# Design review: an antibody Fv against organic hydroperoxide resistance protein

The starting design was an antibody Fv modelled against an organic hydroperoxide resistance protein from leotiomyceta.

Target sequence: MAKALGGQGDVGKTNPEELFAAGYGACFQSAMNASAISLKIKMPEREEDSVVETTVHLVGDMKKLDMGIRVDMKVKVKGLERNQLEKVVAKAKEVCPYSRATKGNVTTNIEVVHG

Starting Fv: VH: EVQLQQSGAELVKAGASVKLSCPASGLDILGYYSHWVKQRPEQGLEWIGRIFPFIDFTKFDPKFQGKATITADTSSNTAYLQLSSLTSEDTAVYYCAREDYFGNDYWGQGTTLTVSS VL: DIQMTQSSSSFSVSLGDRVTITCKATEDVTFDLAWYQQKPGSAPRLLISGAFFPKTGVPSRFSGSGSGKDYTLSITSLQTEDVATYYCQQDHRIPYTFGGGTKLEIK

Predicted structure:
């Protein structure tokens, strides 16, 4: 087992929640970039100045086999006015494939942190 | 042209059931959510529930579970709302609604349901 | 459930006015907020989606704003055809609840 070789599986991300979080976060960042172009808002050129931190939580009742997920995102983008960033995030929620796929089933909370 | 042509007004006795229909043209029901919304006179709008017909997947406001059943018939491009155990509180206008892939919404004209004692 | 409150049930307005209609949610809905217009005898019409984005065919005098729990629909230079009832709706979490509505009436 990968665990026997150093304390974690090869990726340490075999947890399904972490894989979903990584996919959603990456997709949401792409959606924000596309949305900004559509809104004629310039995103920062440096990758480190635009970060989407995504956490997925298991929710529900295991005893009833009524389990689901909740997504929490923190969006940190430098060099934008707050109202510009809010519009980019709002548009990204409408166009992001993960956001569209989860709508009505998975609660997704987004905190906008600008700098 | 997209049209949602809801079934006509209904007068139904308390305790009975009714099934309202919302046939659509110009937009395939299969790939989009169909919603049902209730509006009582001088009351606001209440979202009842929705169906995704491709996989027959429904969700309801909890207060309508047991009262409402939402179905779809993809071959006739029609969404349905069935209401059971009717009471005077069910007297309302019922709208069906759906979105296209551009985010535009389409609403039926509404079906007036009157529940008599 | 997320409750949506529109603080005013009606406004008396004059043509050409700037009108501001507010909507407050009991939880942060993170821009999952729509505005609808309804005229007597007609179905609702979606005006604004995603808190900010007017739908095709909506006059430019309509705009949406807000964040978190607090959202606003603004109408600049009110026209006769804008006399209607306006509803907000959250689509953040099922059930997708509506506000109680705000009716505009001409003075």

Numbering runs sequentially along each chain, and binder residues are labelled VH or VL. All structures and outcomes were computed rather than measured, with binding changes reflecting how a prediction model scored each interface.

The Fv sat mainly on its VL domain. VL Phe31, Phe52 and Phe53 covered a target helix around Ala90, where VL Asp32 paired with target Lys93 and VL Ser49 and Gly50 hydrogen-bonded to target Glu94. VL Asp91, Ile94 and Tyr96 met the target loop at Lys103 and Gly104.

Each variant was built on the best design so far, the incumbent, and its substitutions were kept only if it ranked higher.

## Variant 1

The substitutions were VH Arg50 to Gln and VL Phe31 to His, Asp32 to Tyr and Phe53 to His. VH Arg50 had grazed the target loop, the phenylalanines had covered the helix, and VL Asp32 had paired with target Lys93.

The calculation strongly disfavored this variant, and no reliable pose emerged. Removing hydrophobic cover and a salt bridge together probably cost too much.

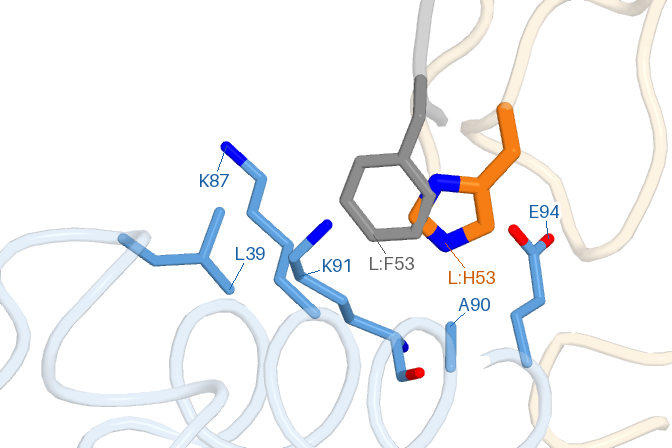
VL Phe53 to His beside target Leu39, Lys87, Ala90, Lys91 and Glu94, with old side chains gray, new ones orange and target residues blue. These views use one predicted model apiece and draw its polar contacts as dashes; the description keeps to bonds found in a majority of the models.

## Variant 2

VL Thr30 went to Gln and VL His92 to Asp. The threonine had hydrogen-bonded to target Lys93, which the histidine had only brushed.

The pair was predicted to be beneficial and entered the incumbent. VL Gln30 kept a backbone hydrogen bond to Lys93 and reached the backbone of target Thr108 and Ile110, while VL Asp92 formed a salt bridge with Lys93. A longer amide suits an exposed strand edge, though either substitution could explain the gain.

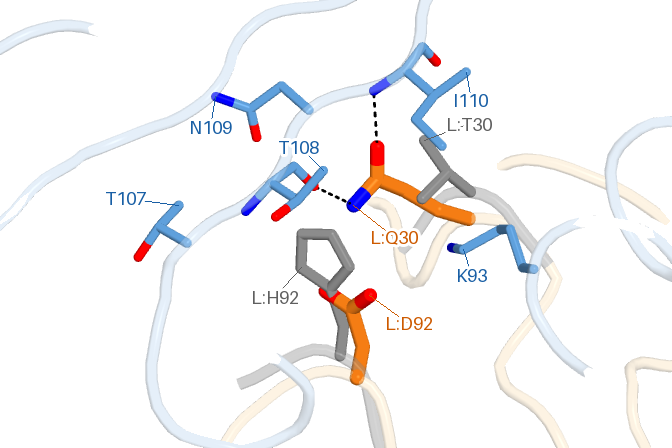
VL Thr30 to Gln and His92 to Asp near target Lys93, Thr108, Asn109 and Ile110.

## Variant 3

This variant combined VH Tyr101 to Leu with VL Ser49 to Tyr and Phe53 to Val. These residues had, respectively, skimmed target Arg100, bonded to Glu94, and lain against Leu39, Lys87, Ala90 and Lys91.

It ranked far lower, without a dependable pose. Valine may have been too short to span the patch, or tyrosine too bulky beside Glu94.

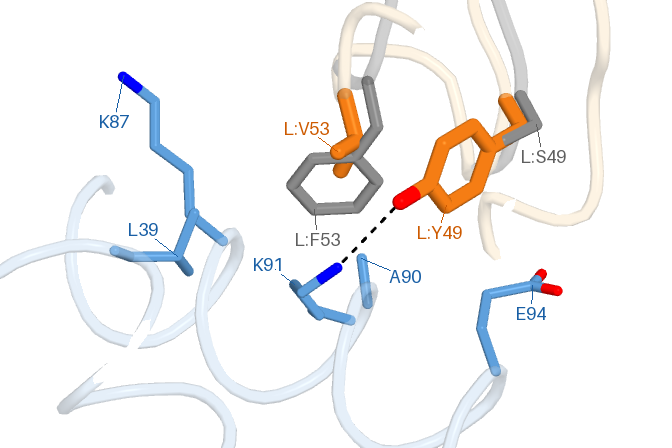
VL Phe53 to Val and Ser49 to Tyr near target Leu39, Ala90, Lys91 and Glu94.

## Variant 4

VH Lys59 to Arg accompanied VL Phe53 to Tyr. The lysine had lightly touched target Gly104 and Asn105, and the phenylalanine had covered the Leu39 patch.

By the score, the result was far inferior. Yet VH Arg59 hydrogen-bonded to target Asn105, and VL Tyr53 kept most of the packing while bonding to the target Lys87 backbone. These contacts did not explain the drop.

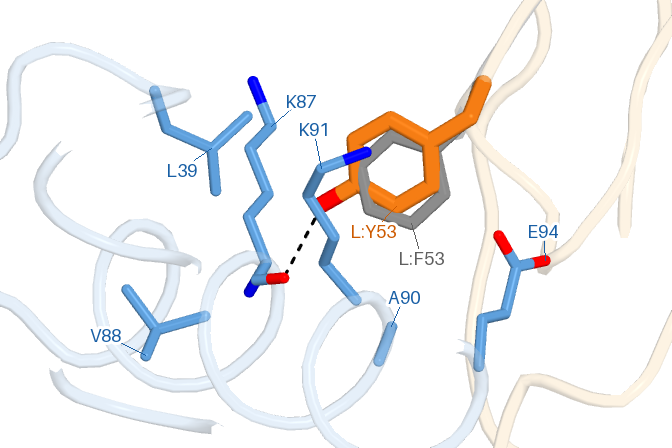
VL Phe53 to Tyr among target Leu39, Lys87, Ala90 and Lys91.

## Variant 5

In VH, Gly31 went to Asp, Tyr32 to His, Phe52 to Ile and Phe57 to Leu. None had held a stable target contact.

The set was predicted to be neutral and was dropped. The replacements made no lasting contacts either, consistent with their lying outside this interface.

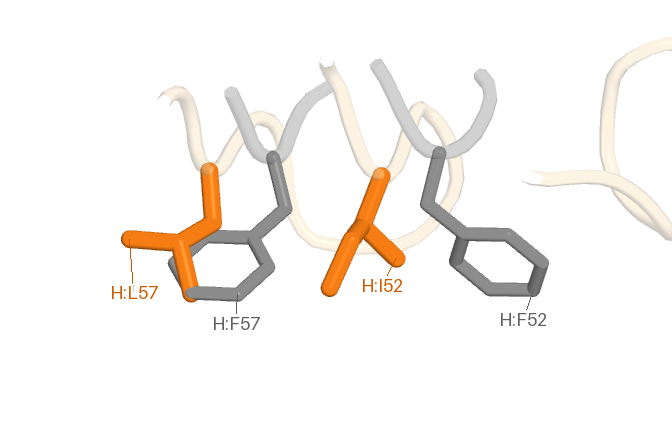
VH Phe57 to Leu and Phe52 to Ile, with no target residue near enough to draw.

## Variant 6

VH Arg50 to Tyr and Lys59 to Thr joined VL Gln30 to Leu and Phe31 to Tyr. The VH pair had grazed the target loop, VL Gln30 had bonded to the strand, and VL Phe31 had rested on target Glu86 and Ala90.

The combination was expected to hurt badly. Neither VH replacement held the target, while VL Tyr31 packed as before. VL Leu30, having no polar tip, lost the strand hydrogen bonds, a likely contributor.

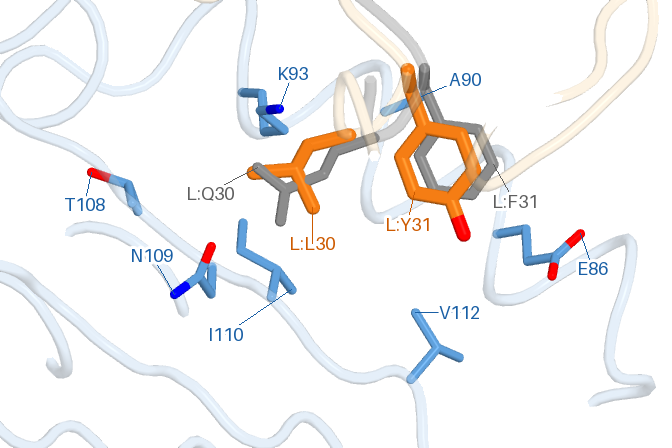
VL Gln30 to Leu and Phe31 to Tyr near target Glu86, Ala90, Thr108 and Ile110.

## Variant 7

The substitutions were VH Tyr32 to Met and VL Ser49 to Thr, Asp91 to Ser and Asp92 to Ser. VH Tyr32 had been clear of the target, VL Ser49 had bonded to target Glu94, and the aspartates had paired with Lys103 and Lys93, respectively.

This variant ranked lower. VL Thr49 preserved its bond, but VL Ser91 offered target Lys103 only a hydrogen bond and VL Ser92 lost contact. Lost charge pairing was the likeliest cause.

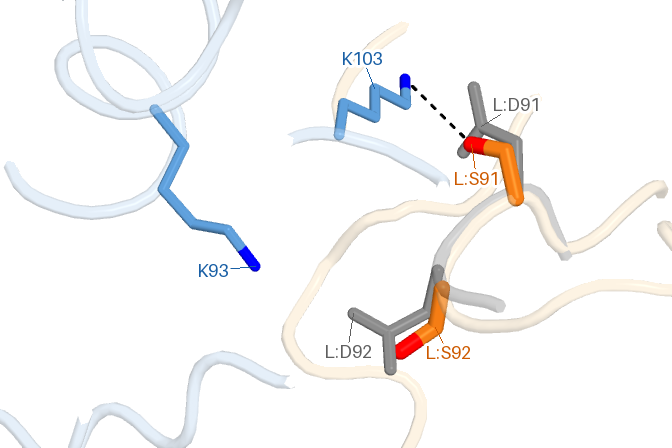
VL Asp91 to Ser and Asp92 to Ser beside target Lys93 and Lys103.

## Variant 8

VH Tyr32 to Trp came with VL Asp32 to Val, Asp91 to Phe and Ile94 to Thr. The tyrosine had made no stable contact, the aspartates had paired with target Lys93 and Lys103, and the isoleucine had rested on Gly104.

The calculation heavily disfavored the set and yielded no trustworthy pose. Hydrophobic replacements presumably deprived both target lysines of charged partners.

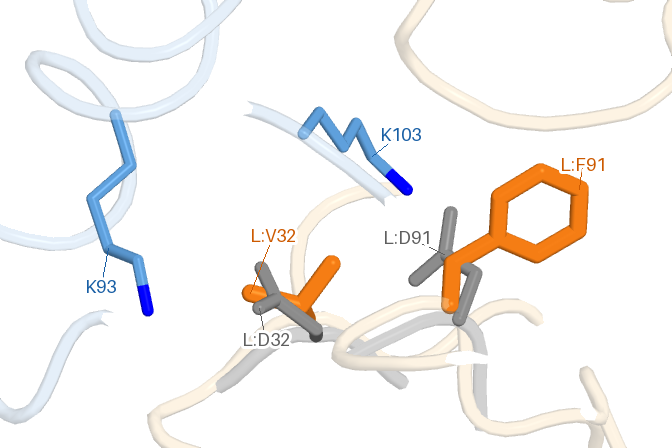
VL Asp91 to Phe and Asp32 to Val near target Lys93 and Lys103.

## Variant 9

VL Gln30, which had bonded to the target strand, went to Leu. VL Phe31, which had covered target Glu86 and Ala90, went to Pro.

The pair was predicted to be severely deleterious, and its pose was uncertain. Beyond removing the amide and the aromatic ring, it may have distorted the VL loop through proline's restricted backbone.

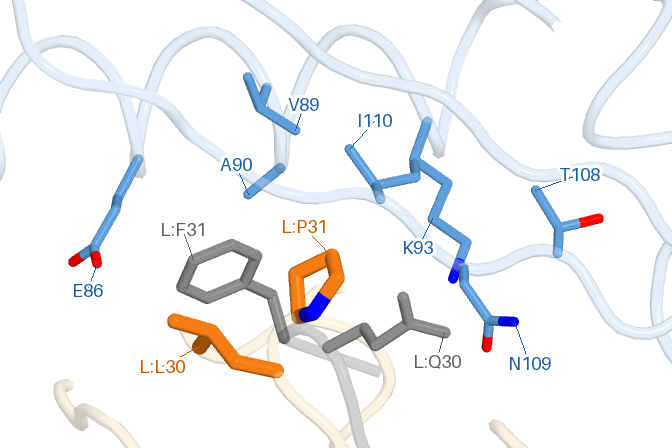
VL Gln30 to Leu and Phe31 to Pro near target Glu86, Ala90, Lys93 and Ile110.

## Variant 10

VH Tyr101 to Glu and Phe102 to Gly were combined with VL Val29 to Ile. The tyrosine had skimmed target Arg100, the valine had skimmed Lys93, and the phenylalanine had held no contact.

The variant ranked about level, so the incumbent stayed. VH Glu99 gained a salt bridge with target Lys103, but VH Glu101 sat near the like charge of target Glu94. The effects may have cancelled.

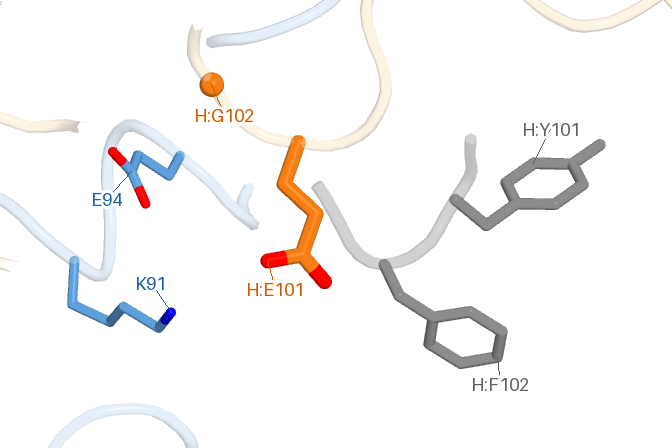
VH Tyr101 to Glu and Phe102 to Gly near target Lys91 and Glu94, with the old binder overlaid on the new pose.

## Variant 11

In VH, Tyr33 went to Arg, Phe57 to Leu and Asp100 to Gly. None had been in steady contact with the target.

Superior by the score, this became the incumbent. VH Arg33 hydrogen-bonded to the target Arg100 backbone, VH Leu57 packed against Asn105, and VH Phe102 met Val95, although VL Asp92 lost its salt bridge. Broader VH engagement probably helped. Leu57 had made no contact in variant 5, so its role seemed to depend on context.

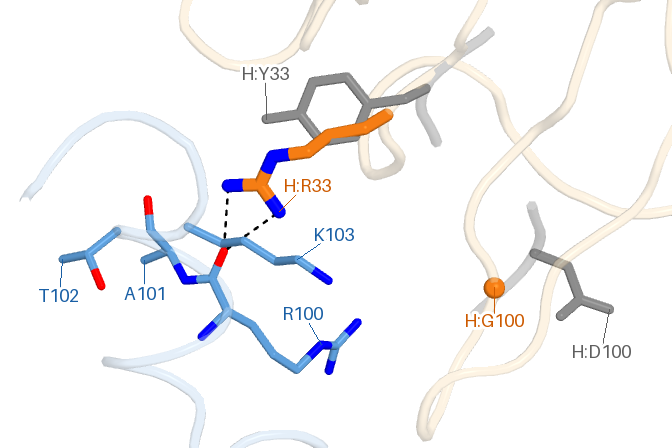
VH Tyr33 to Arg and Asp100 to Gly beside target Arg100 through Lys103.

## Variant 12

VH Tyr32 to His and Arg33 to Trp accompanied VL Ile94 to Leu. The tyrosine had been out of contact, the arginine had bonded to target Arg100, and the isoleucine had rested on Gly104.

The ranking fell sharply. VL Leu94 kept its packing, but VH Trp33 held nothing. Like the original tyrosine, it apparently could not match arginine's long, flexible reach to the target backbone.

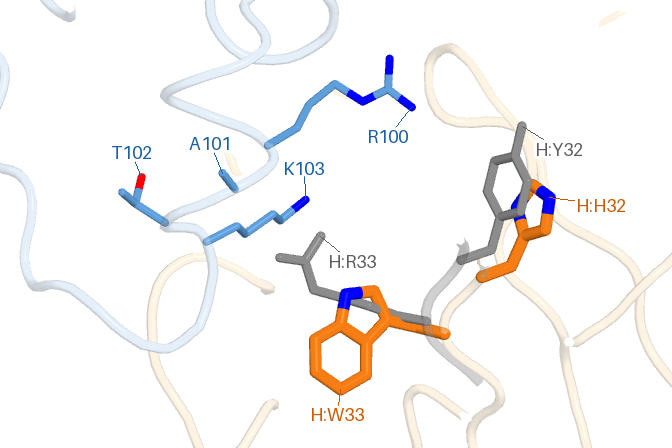
VH Arg33 to Trp and Tyr32 to His near target Arg100 through Lys103.

## Variant 13

VH Tyr101, by now packed against target Arg100, went to His. VL Gln30, still bonded to the strand, went to Leu.

The pair was expected to hurt. VH His101 traded packing for a hydrogen bond to Arg100, and VL Leu30 again gave up the bonds to target Thr108 and Ile110. The recurring loss implicated leucine, though it was never tested alone.

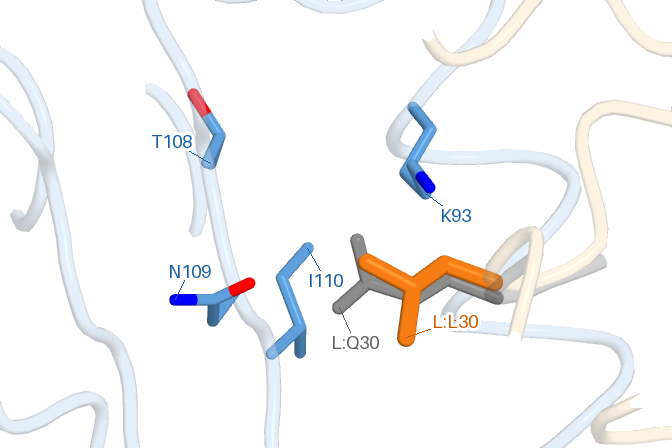
VL Gln30 to Leu beside target Lys93, Thr108, Asn109 and Ile110.

## Variant 14

The substitutions were VH Glu99 to His, VH Gly100 to Asn and VL Asp32 to Asn. The glutamate had lacked a stable contact, the glycine had brushed target Arg100, and the aspartate had paired with Lys93.

This variant was far inferior by the score. Neither VH replacement engaged, and VL Asn32 bonded to target Lys103 instead of Lys93. Since asparagine is similar in size to aspartate, the missing charge was a plausible cause.

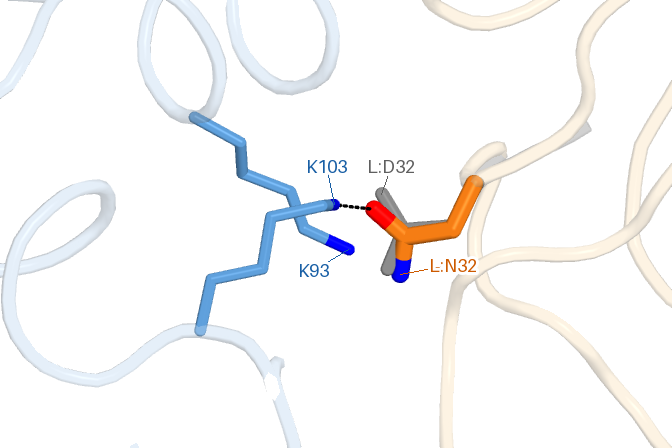
VL Asp32 to Asn near target Lys93 and Lys103.

## Variant 15

VH Phe102 to Met was paired with VL Tyr96 to Arg. The phenylalanine had packed against target Val95, and the tyrosine had lightly touched Lys103 and Gly104.

The calculation disfavored the pair. VH Met102 retained the packing and VL Asp32 gained a salt bridge with target Lys103, but VL Arg96 made no lasting contact. A positive charge near that lysine may have been unwelcome, though the contacts left this unsettled.

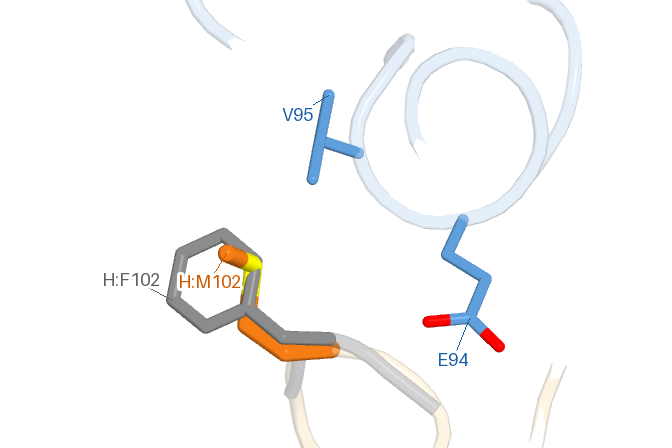
VH Phe102 to Met beside target Glu94 and Val95.

## Variant 16

In VH, Arg50 went to Gly, Phe54 to Ala, Phe102 to Gly and Asp105 to Glu. Arg50 had bonded to the target Lys103 backbone and Phe102 had lain against Val95, while the others had no stable contacts.

The set ranked higher and became the incumbent. Both contacts vanished, but VH Glu99 formed a salt bridge with target Lys103. That bridge had also accompanied VH Gly102 in variant 10, suggesting that glycine let the loop settle differently, though no single substitution could be credited.

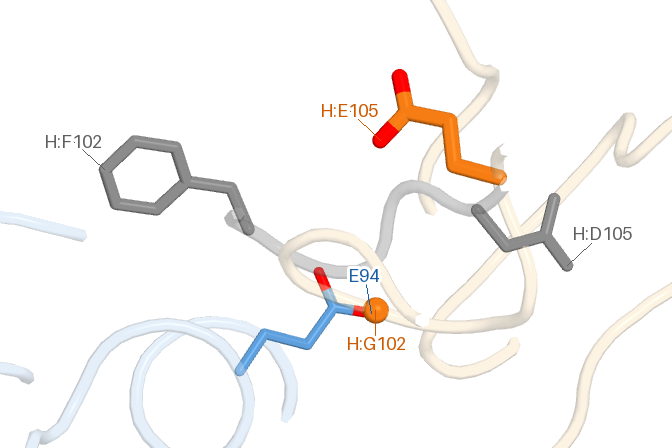
VH Phe102 to Gly and Asp105 to Glu near target Glu94, with the old binder overlaid on the new pose.

## Variant 17

VH Leu57 to Tyr and Gly102 to Lys joined VL Gln30 to Arg. The leucine had rested on target Asn105, the glycine had grazed Glu94, and the glutamine had bonded to Thr108 and Ile110.

The combination was predicted to be strongly deleterious. VH Tyr57 added contact with target Gly104, and VL Arg30 exchanged the Ile110 bond for one to Asn109. VH Glu99 lost its salt bridge and VH Tyr101 its packing, perhaps because VH Lys102 rearranged their loop.

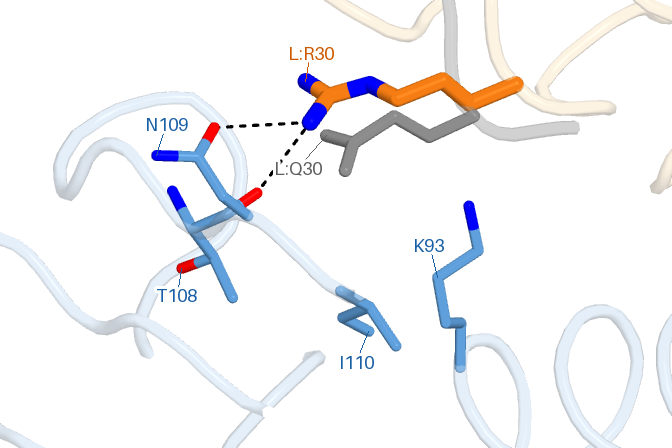
VL Gln30 to Arg beside target Lys93, Thr108, Asn109 and Ile110.

## Variant 18

VH Leu57 to Tyr, Lys59 to Thr and Tyr101 to Arg came with VL Ile94 to Asn. The leucine, tyrosine and isoleucine had packed against target Asn105, Arg100 and Gly104, respectively, and the lysine had skimmed the target loop.

The variant was inferior by the score. VH Tyr57 and VL Asn94 hydrogen-bonded to that loop, while VH Arg101 left target Arg100 and only brushed Glu94. The new bonds apparently did not repay the lost packing.

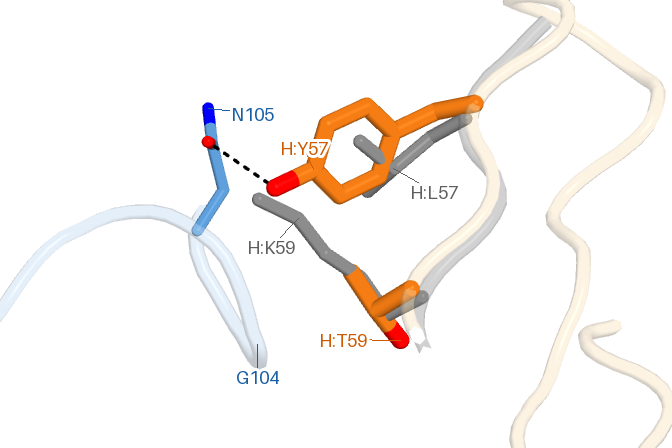
VH Leu57 to Tyr and Lys59 to Thr beside target Gly104 and Asn105.

## The final design and what the target wants

Variant 16 was the best design, carrying the substitutions of variants 2, 11 and 16. It ranked far above the start, with a confidently predicted interface.

Final Fv: VH: EVQLQQSGAELVKAGASVKLSCPASGLDILGYRSHWVKQRPEQGLEWIGGIFPAIDLTKFDPKFQGKATITADTSSNTAYLQLSSLTSEDTAVYYCAREGYGGNEYWGQGTTLTVSS VL: DIQMTQSSSSFSVSLGDRVTITCKATEDVQFDLAWYQQKPGSAPRLLISGAFFPKTGVPSRFSGSGSGKDYTLSITSLQTEDVATYYCQQDDRIPYTFGGGTKLEIK

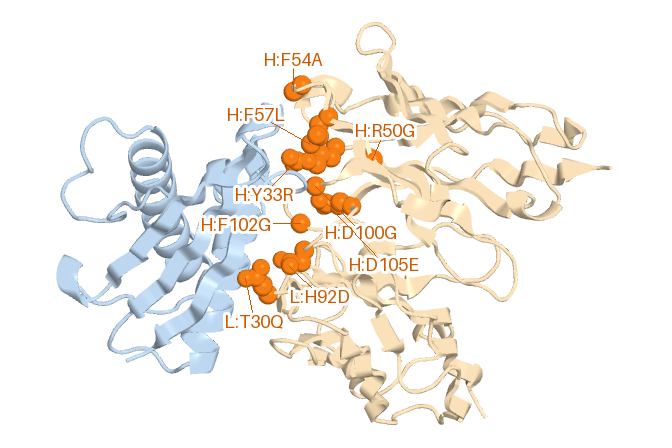
The final complex, with the target pale blue, the binder pale orange and side chains differing from the start as orange spheres.

Because substitutions were always grouped, the preferences at single positions are inferences.

On the target helix, the predictions favored phenylalanines at VL 31, 52 and 53 over the surface around Ala90 and Leu39, with a small hydroxyl side chain at VL 49 for Glu94. They favored acidic partners for the target lysines: VL Asp32 for Lys93, and VL Asp91 and VH Glu99 for Lys103.

Exposed target backbone suited long polar side chains, with VL Gln30 reaching Thr108 and Ile110, and VH Arg33 reaching Arg100 and Lys103. VH Tyr101, VH Leu57 and VL Ile94 supplied packing against target Arg100, Asn105 and Gly104, respectively. VH Gly102 made little contact but consistently accompanied the VH Glu99 salt bridge.

The predictions disfavored variants that neutralized VL Asp32 or Asp91, replaced VL Phe53, VL Gln30 or VH Arg33, or relied on extra hydrogen bonds to make up for lost packing.